The target was a CRM domain-containing protein from Coriobacteriia.

Target sequence: MALTGAQVKQLRSMAHHLNPAIIIGKSDINEGTVEQTVAYLEKHELVKCSVLDGSSLSAREAAEELAERCHAEVVQVIGRKFSLYRESSRKDIEKIKLV

Starting minibinder sequence: SSLAERRLAIPEIIQMFDDFDKYGGGLSVGSVKDRVDLMTPKDVENLIETVKSKGYKEEAVYVKVLQNFLDEKNQ

The predicted pose of the binder on its target:
Amino acid sequence: MALTGAQVKQLRSMAHHLNPAIIIGKSDINEGTVEQTVAYLEKHELVKCSVLDGSSLSAREAAEELAERCHAEVVQVIGRKFSLYRESSRKDIEKIKLV
Amino acid sequence: SSLAERRLAIPEIIQMFDDFDKYGGGLSVGSVKDRVDLMTPKDVENLIETVKSKGYKEEAVYVKVLQNFLDEKNQ
Repeated sequence: MALTGAQVKQLRSMAHHLNPAIIIGKSDINEGTVEQTVAYLEKHELVKCSVLDGSSLSAREAAEELAERCHAEVVQVIGRKFSLYRESSRKDIEKIKLV
Repeated sequence: SSLAERRLAIPEIIQMFDDFDKYGGGLSVGSVKDRVDLMTPKDVENLIETVKSKGYKEEAVYVKVLQNFLDEKNQ
């Protein structure tokens, strides 16, 4: 289900305060990267990622590839950072209450 | 946390940095934090010095990640 504009604005505000939790380097996005990101999203639902200069990917390219492989939505791309959202399947976490 | 998790915290962080520096892909800052949470501030200081001695290409990244967590511990 696609995010509404209000929901994207909410998530961008939340993401502004995050430090990167996933750092993408010279091998770009491999299976380990995807597994790490899915695990983070299942616990937190919102993740900020950073793309180092050694990567061949732009931040937009990395955001789109990682979002597709994680079944997540791209919330924001700014500079060399991006944020993804995915509703968790877990029942034991504090879920983000989307507007 | 188990005794095994505490004994392996430093070696596991080093392995994560070794792998990222050599092969790339992703570095999970949350996984590093999980191990740092088992360490003393002195352990983190010593690890930072170890990282600086390794000749890593991405040394600045690892030092910044560890320094941020050290700063949190010292609050």

All structures and binding effects described here were predicted by computation, and none was measured.

The first step changed L to F at binder position 27, and the binder was predicted to attach less firmly. L27, in the binder's strand, had rested against target I23 and shared a backbone hydrogen bond with it. With the bulkier F27, the binder could not be placed reliably. The starting design remained the parent.

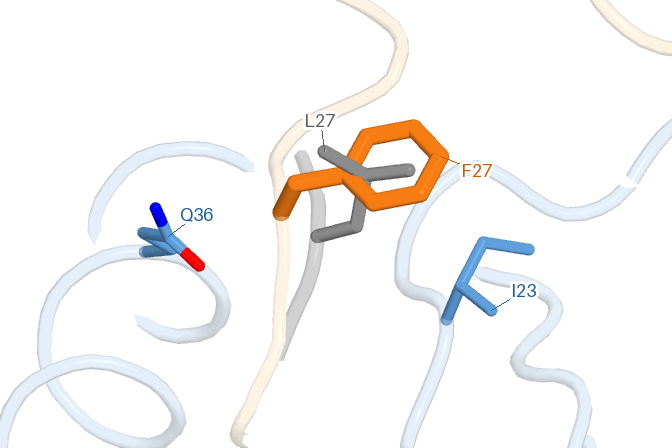
L to F at position 27 near target I23 and Q36, with the old side chain gray, the new one orange and target residues blue. In every panel, a dashed line is a polar contact in that particular model; some don't hold up in repeat predictions, and the text doesn't count them.

Versus the parent, G to V at position 26 bound far better in the prediction. In the strand, G26 had made backbone hydrogen bonds to target T33 and Q36, whereas V26 lay against T33. Binder S28 and S31 gained hydrogen bonds to target Q36, while binder D21 lost its backbone bond to target K26. A side chain here probably added buried surface and steadied the strand. The change was kept.

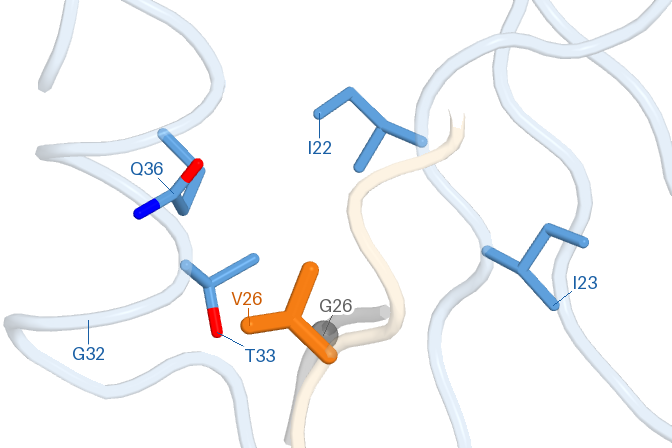
G to V at position 26, near target G32, T33 and Q36.

Changing V to Y at position 26 improved predicted binding. The ring extended the contact from T33 to G32 and Q36 on the target helix, which may have helped in this parent, although binder V61 lost contact with target L52. Y26 was carried forward.

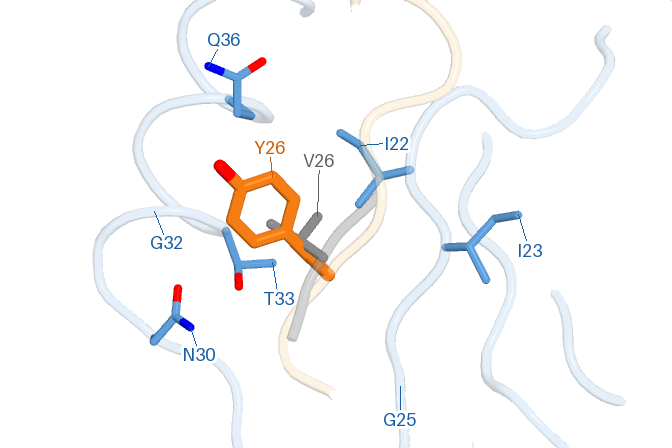
V to Y at position 26, near target G32, T33 and Q36.

With F to H at position 20, modelled binding went down sharply. F20, in the binder's first helix, had nestled against target I23, I24, G25 and L52. Histidine gave no dependable complex, probably because its smaller, polar ring suited this hydrophobic patch poorly. F20 stayed.

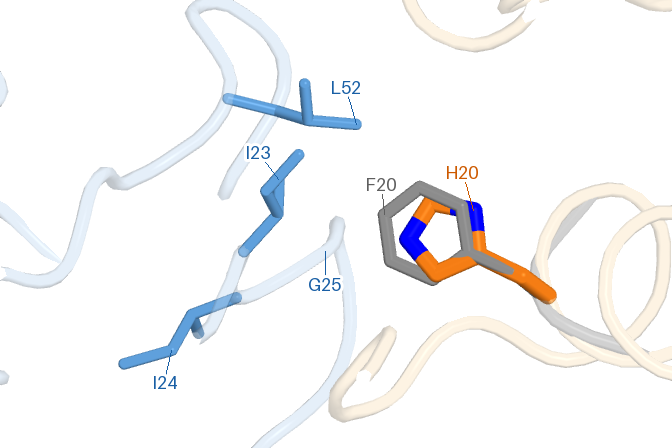
F to H at position 20, laid onto the parent's pose beside target I23, I24, G25 and L52.

The next step combined G to E at position 30 with N to Q at position 46, and computed affinity increased. G30, in the second helix, had only grazed target A21. E30 leaned on target Y40, formed a salt bridge with K43 and hydrogen-bonded to H44. Position 46 made no lasting target contact before or after, so E30 was the likelier contributor, though neither change was tested alone. Both entered the parent.

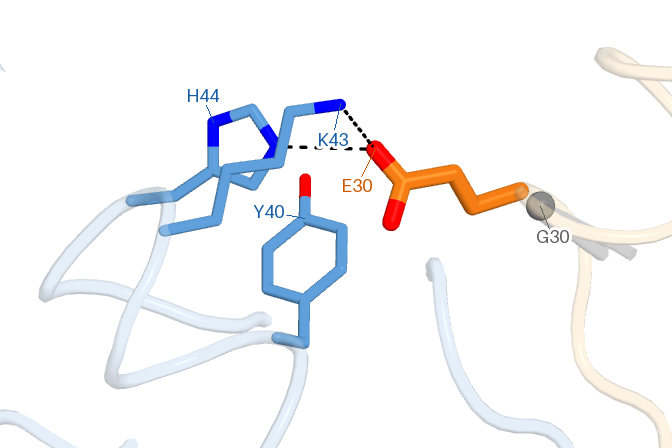
G to E at position 30, near target Y40, K43 and H44.

Carrying Y to N at position 23 and E to Y at position 58, the binder was expected to attach less firmly. N23 preserved the backbone hydrogen bond to target S27. Y58 kept the loop's contact with target L52 and added hydrogen bonds to D53 and the G54 backbone. These contacts did not explain the decline, and both changes were dropped.

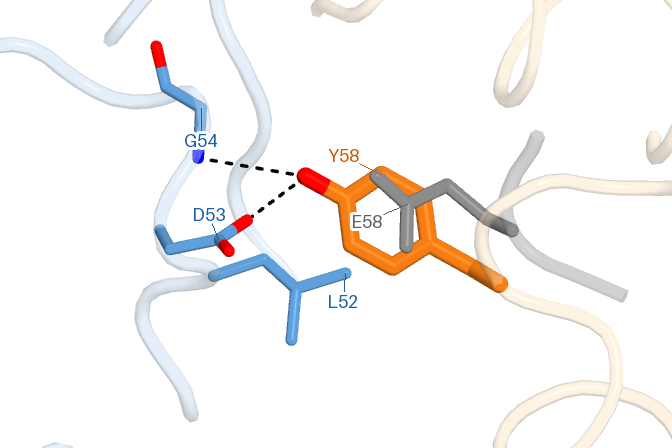
E to Y at position 58, near target L52, D53 and G54.

Compared with the parent, E to V at position 58 was predicted to bind worse. The shorter valine scarcely reached target L52, against which E58 had lain. Binder V61 also lost L52, and binder K22 lost its backbone hydrogen bond to target K26. Reduced reach may have contributed, although length alone had not ensured a gain in the previous step. E58 was retained.

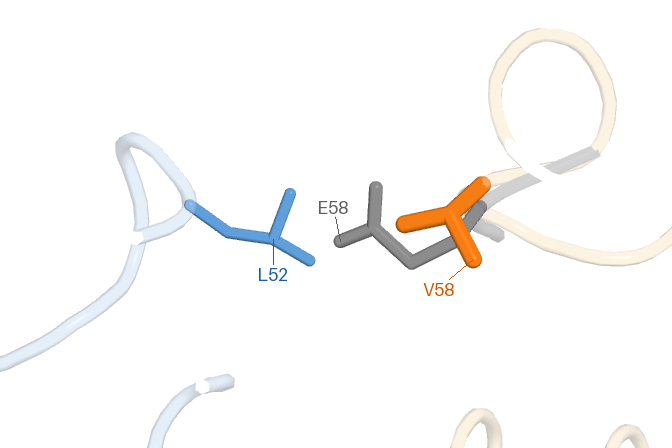
E to V at position 58, beside target L52.

Changing Y back to V at position 26 did not appreciably move predicted binding. V26 touched target T33 but gave up G32 and Q36, while binder S28 regained contact with Q36. The ring's earlier advantage thus seemed to depend on the rest of the design. The parent kept Y26.

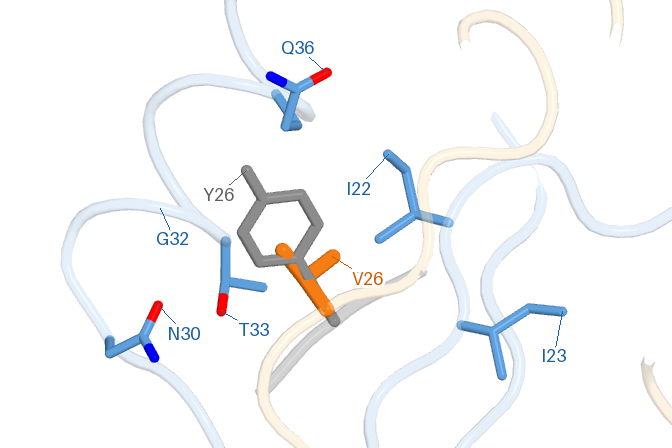
Y to V at position 26, near target G32, T33 and Q36.

When F to H at position 20 was tried on the current parent, computed binding fell steeply. The contacts of F20 with target I23, I24, G25 and L52 again gave way to an uncertain placement, supporting the need for a nonpolar side chain. The change was discarded.

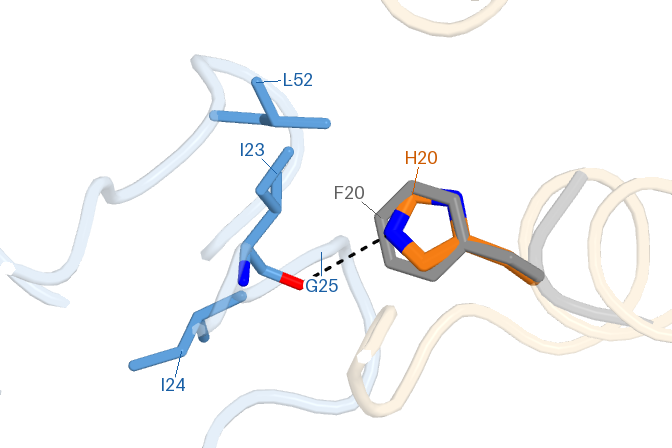
F to H at position 20, near target I23, I24, G25 and L52.

With Y to A at position 26, predicted affinity roughly matched that of the parent. A26 retained only the contact with target T33, while binder D21 and G25 gained backbone hydrogen bonds to target K26. Since a methyl group sufficed, the main benefit here probably came from replacing glycine. Y26 remained in place.

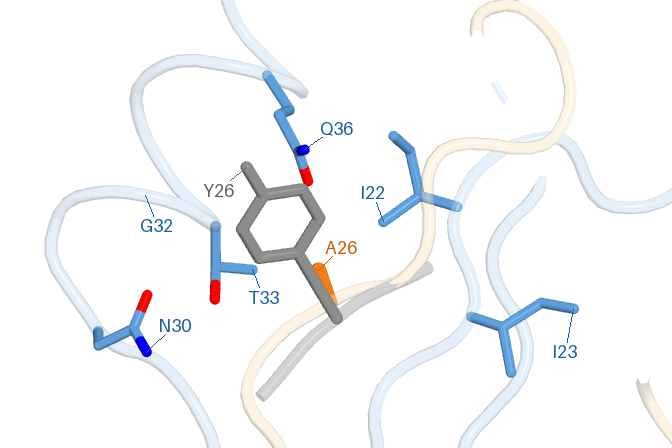
Y to A at position 26, near target G32, T33 and Q36.

Carrying Y to P at position 23 and L to K at position 70, the binder was predicted to attach far less firmly. P23 lost the backbone hydrogen bond to target S27, and neighbouring K22 lost its bond to target K26. Neither L70 nor K70 engaged the target consistently. Proline may have distorted the first helix, or lysine may have unsettled the fourth, but the effects could not be separated. Neither was kept.

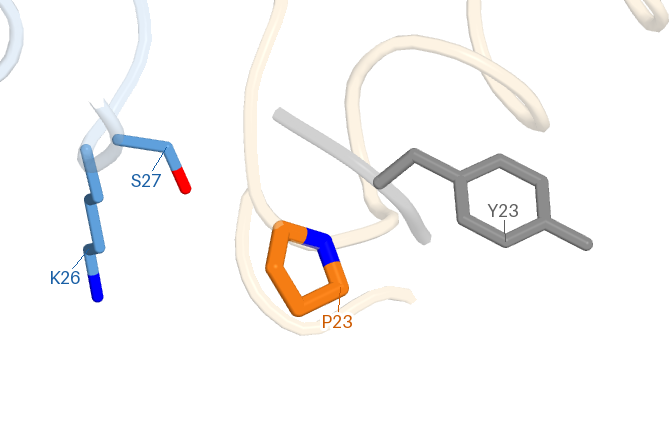
Y to P at position 23, near target K26 and S27.

Versus the parent, G to D at position 24 bound far worse in the model. G24, in a binder loop, had formed backbone hydrogen bonds with target G25, K26 and S27. Aspartate left no well-defined complex, suggesting that this close approach required glycine's small size or flexibility. G24 stayed.

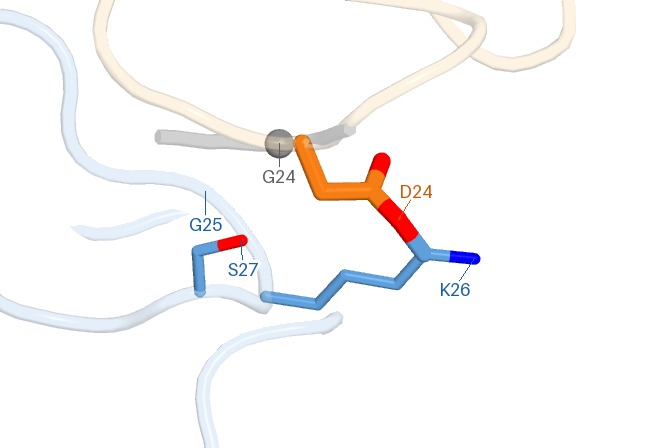
G to D at position 24, near target G25, K26 and S27.

Changing V to W at position 65 greatly impaired predicted binding. V65, in the fourth helix, had just brushed target I23. With tryptophan the binder's placement became unreliable, perhaps because the large ring crowded the interface or the binder's core. The parent was unchanged.

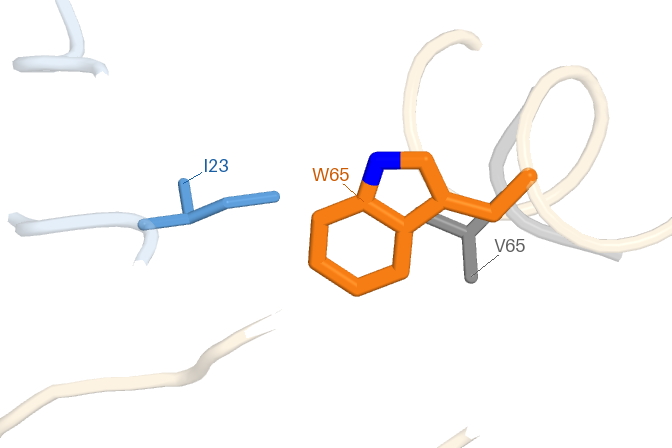
V to W at position 65, laid onto the parent's pose beside target I23.

With E to K at position 30, modelled binding dropped sharply. The contact with target Y40, the salt bridge to K43 and the hydrogen bond to H44 all disappeared, leaving a faint touch on A21. Target K43 probably repelled the lysine, consistent with a preference for negative charge here. E30 was retained.

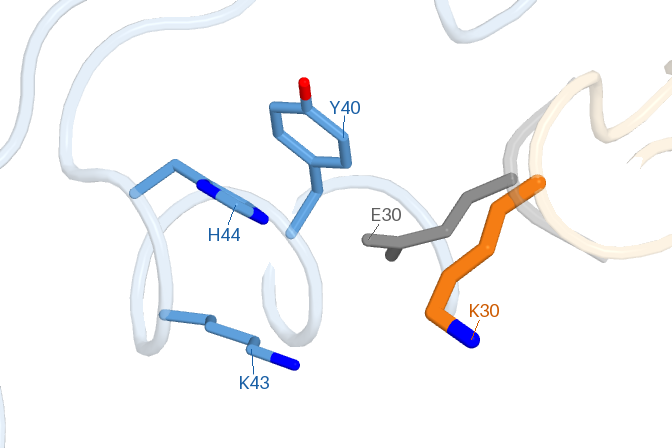
E to K at position 30, near target Y40, K43 and H44.

After V to F at position 65, computed affinity decreased greatly. F65 made fuller contact with target I23 than valine had, so that contact did not account for the loss. Together with the tryptophan result, this suggested too little room for an aromatic ring. V65 stayed.

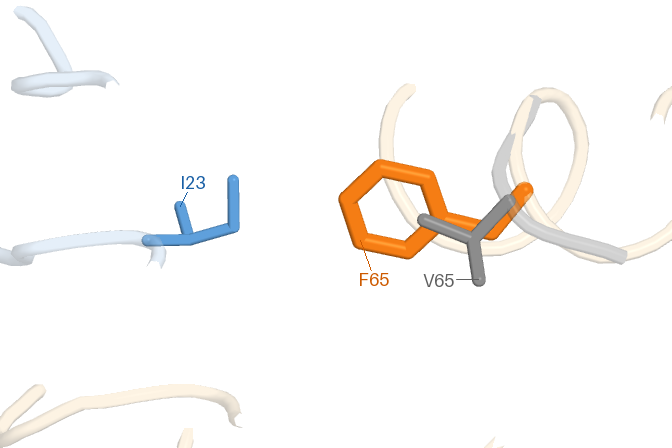
V to F at position 65, beside target I23.

Carrying L to F at position 27, the current parent was predicted to attach far less firmly. F27 kept both the backbone bond and the side-chain contact with target I23. However, binder K22, Y23 and E30 lost their hydrogen bonds to target K26, S27 and H44 respectively, while binder G25 gained one to S27. The larger ring probably shifted the surrounding interface, and it was not kept.

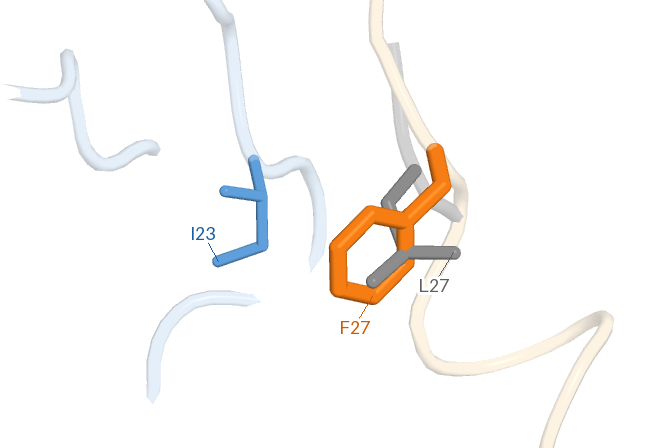
L to F at position 27, beside target I23.

The best design carried G to Y at position 26, G to E at position 30 and N to Q at position 46. It was predicted to bind far better than the starting design, with a confidently modelled interface.

Final sequence: SSLAERRLAIPEIIQMFDDFDKYGGYLSVESVKDRVDLMTPKDVEQLIETVKSKGYKEEAVYVKVLQNFLDEKNQ

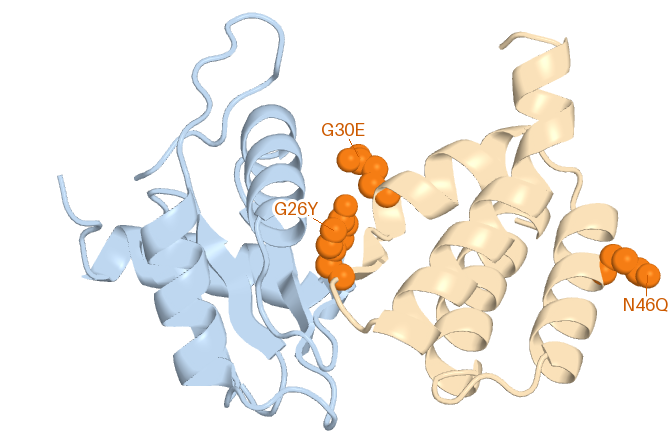
The final complex, with the target pale blue, the binder pale orange and side chains that differ from the start as orange spheres.

Overall, the predictions favored a binder whose backbone at G24, G25, L27 and V29 paired with the target backbone at A21, I23 and G25 to S27. Nonpolar binder residues F20, L27, V29 and V61 covered the patch around target I23 and L52, with binder E58 also reaching L52. Position 26 benefited from a side chain against target T33, with alanine, valine and tyrosine about equal in the final setting. Position 30 favored glutamate facing target Y40, K43 and H44.

The predictions disfavored histidine at binder position 20, aspartate at 24, lysine at 30, valine at 58 and aromatic bulk at 27 or 65. Proline at 23 and lysine at 70 were disfavored as a pair, as were asparagine at 23 and tyrosine at 58, despite the hydrogen bonds that the tyrosine added.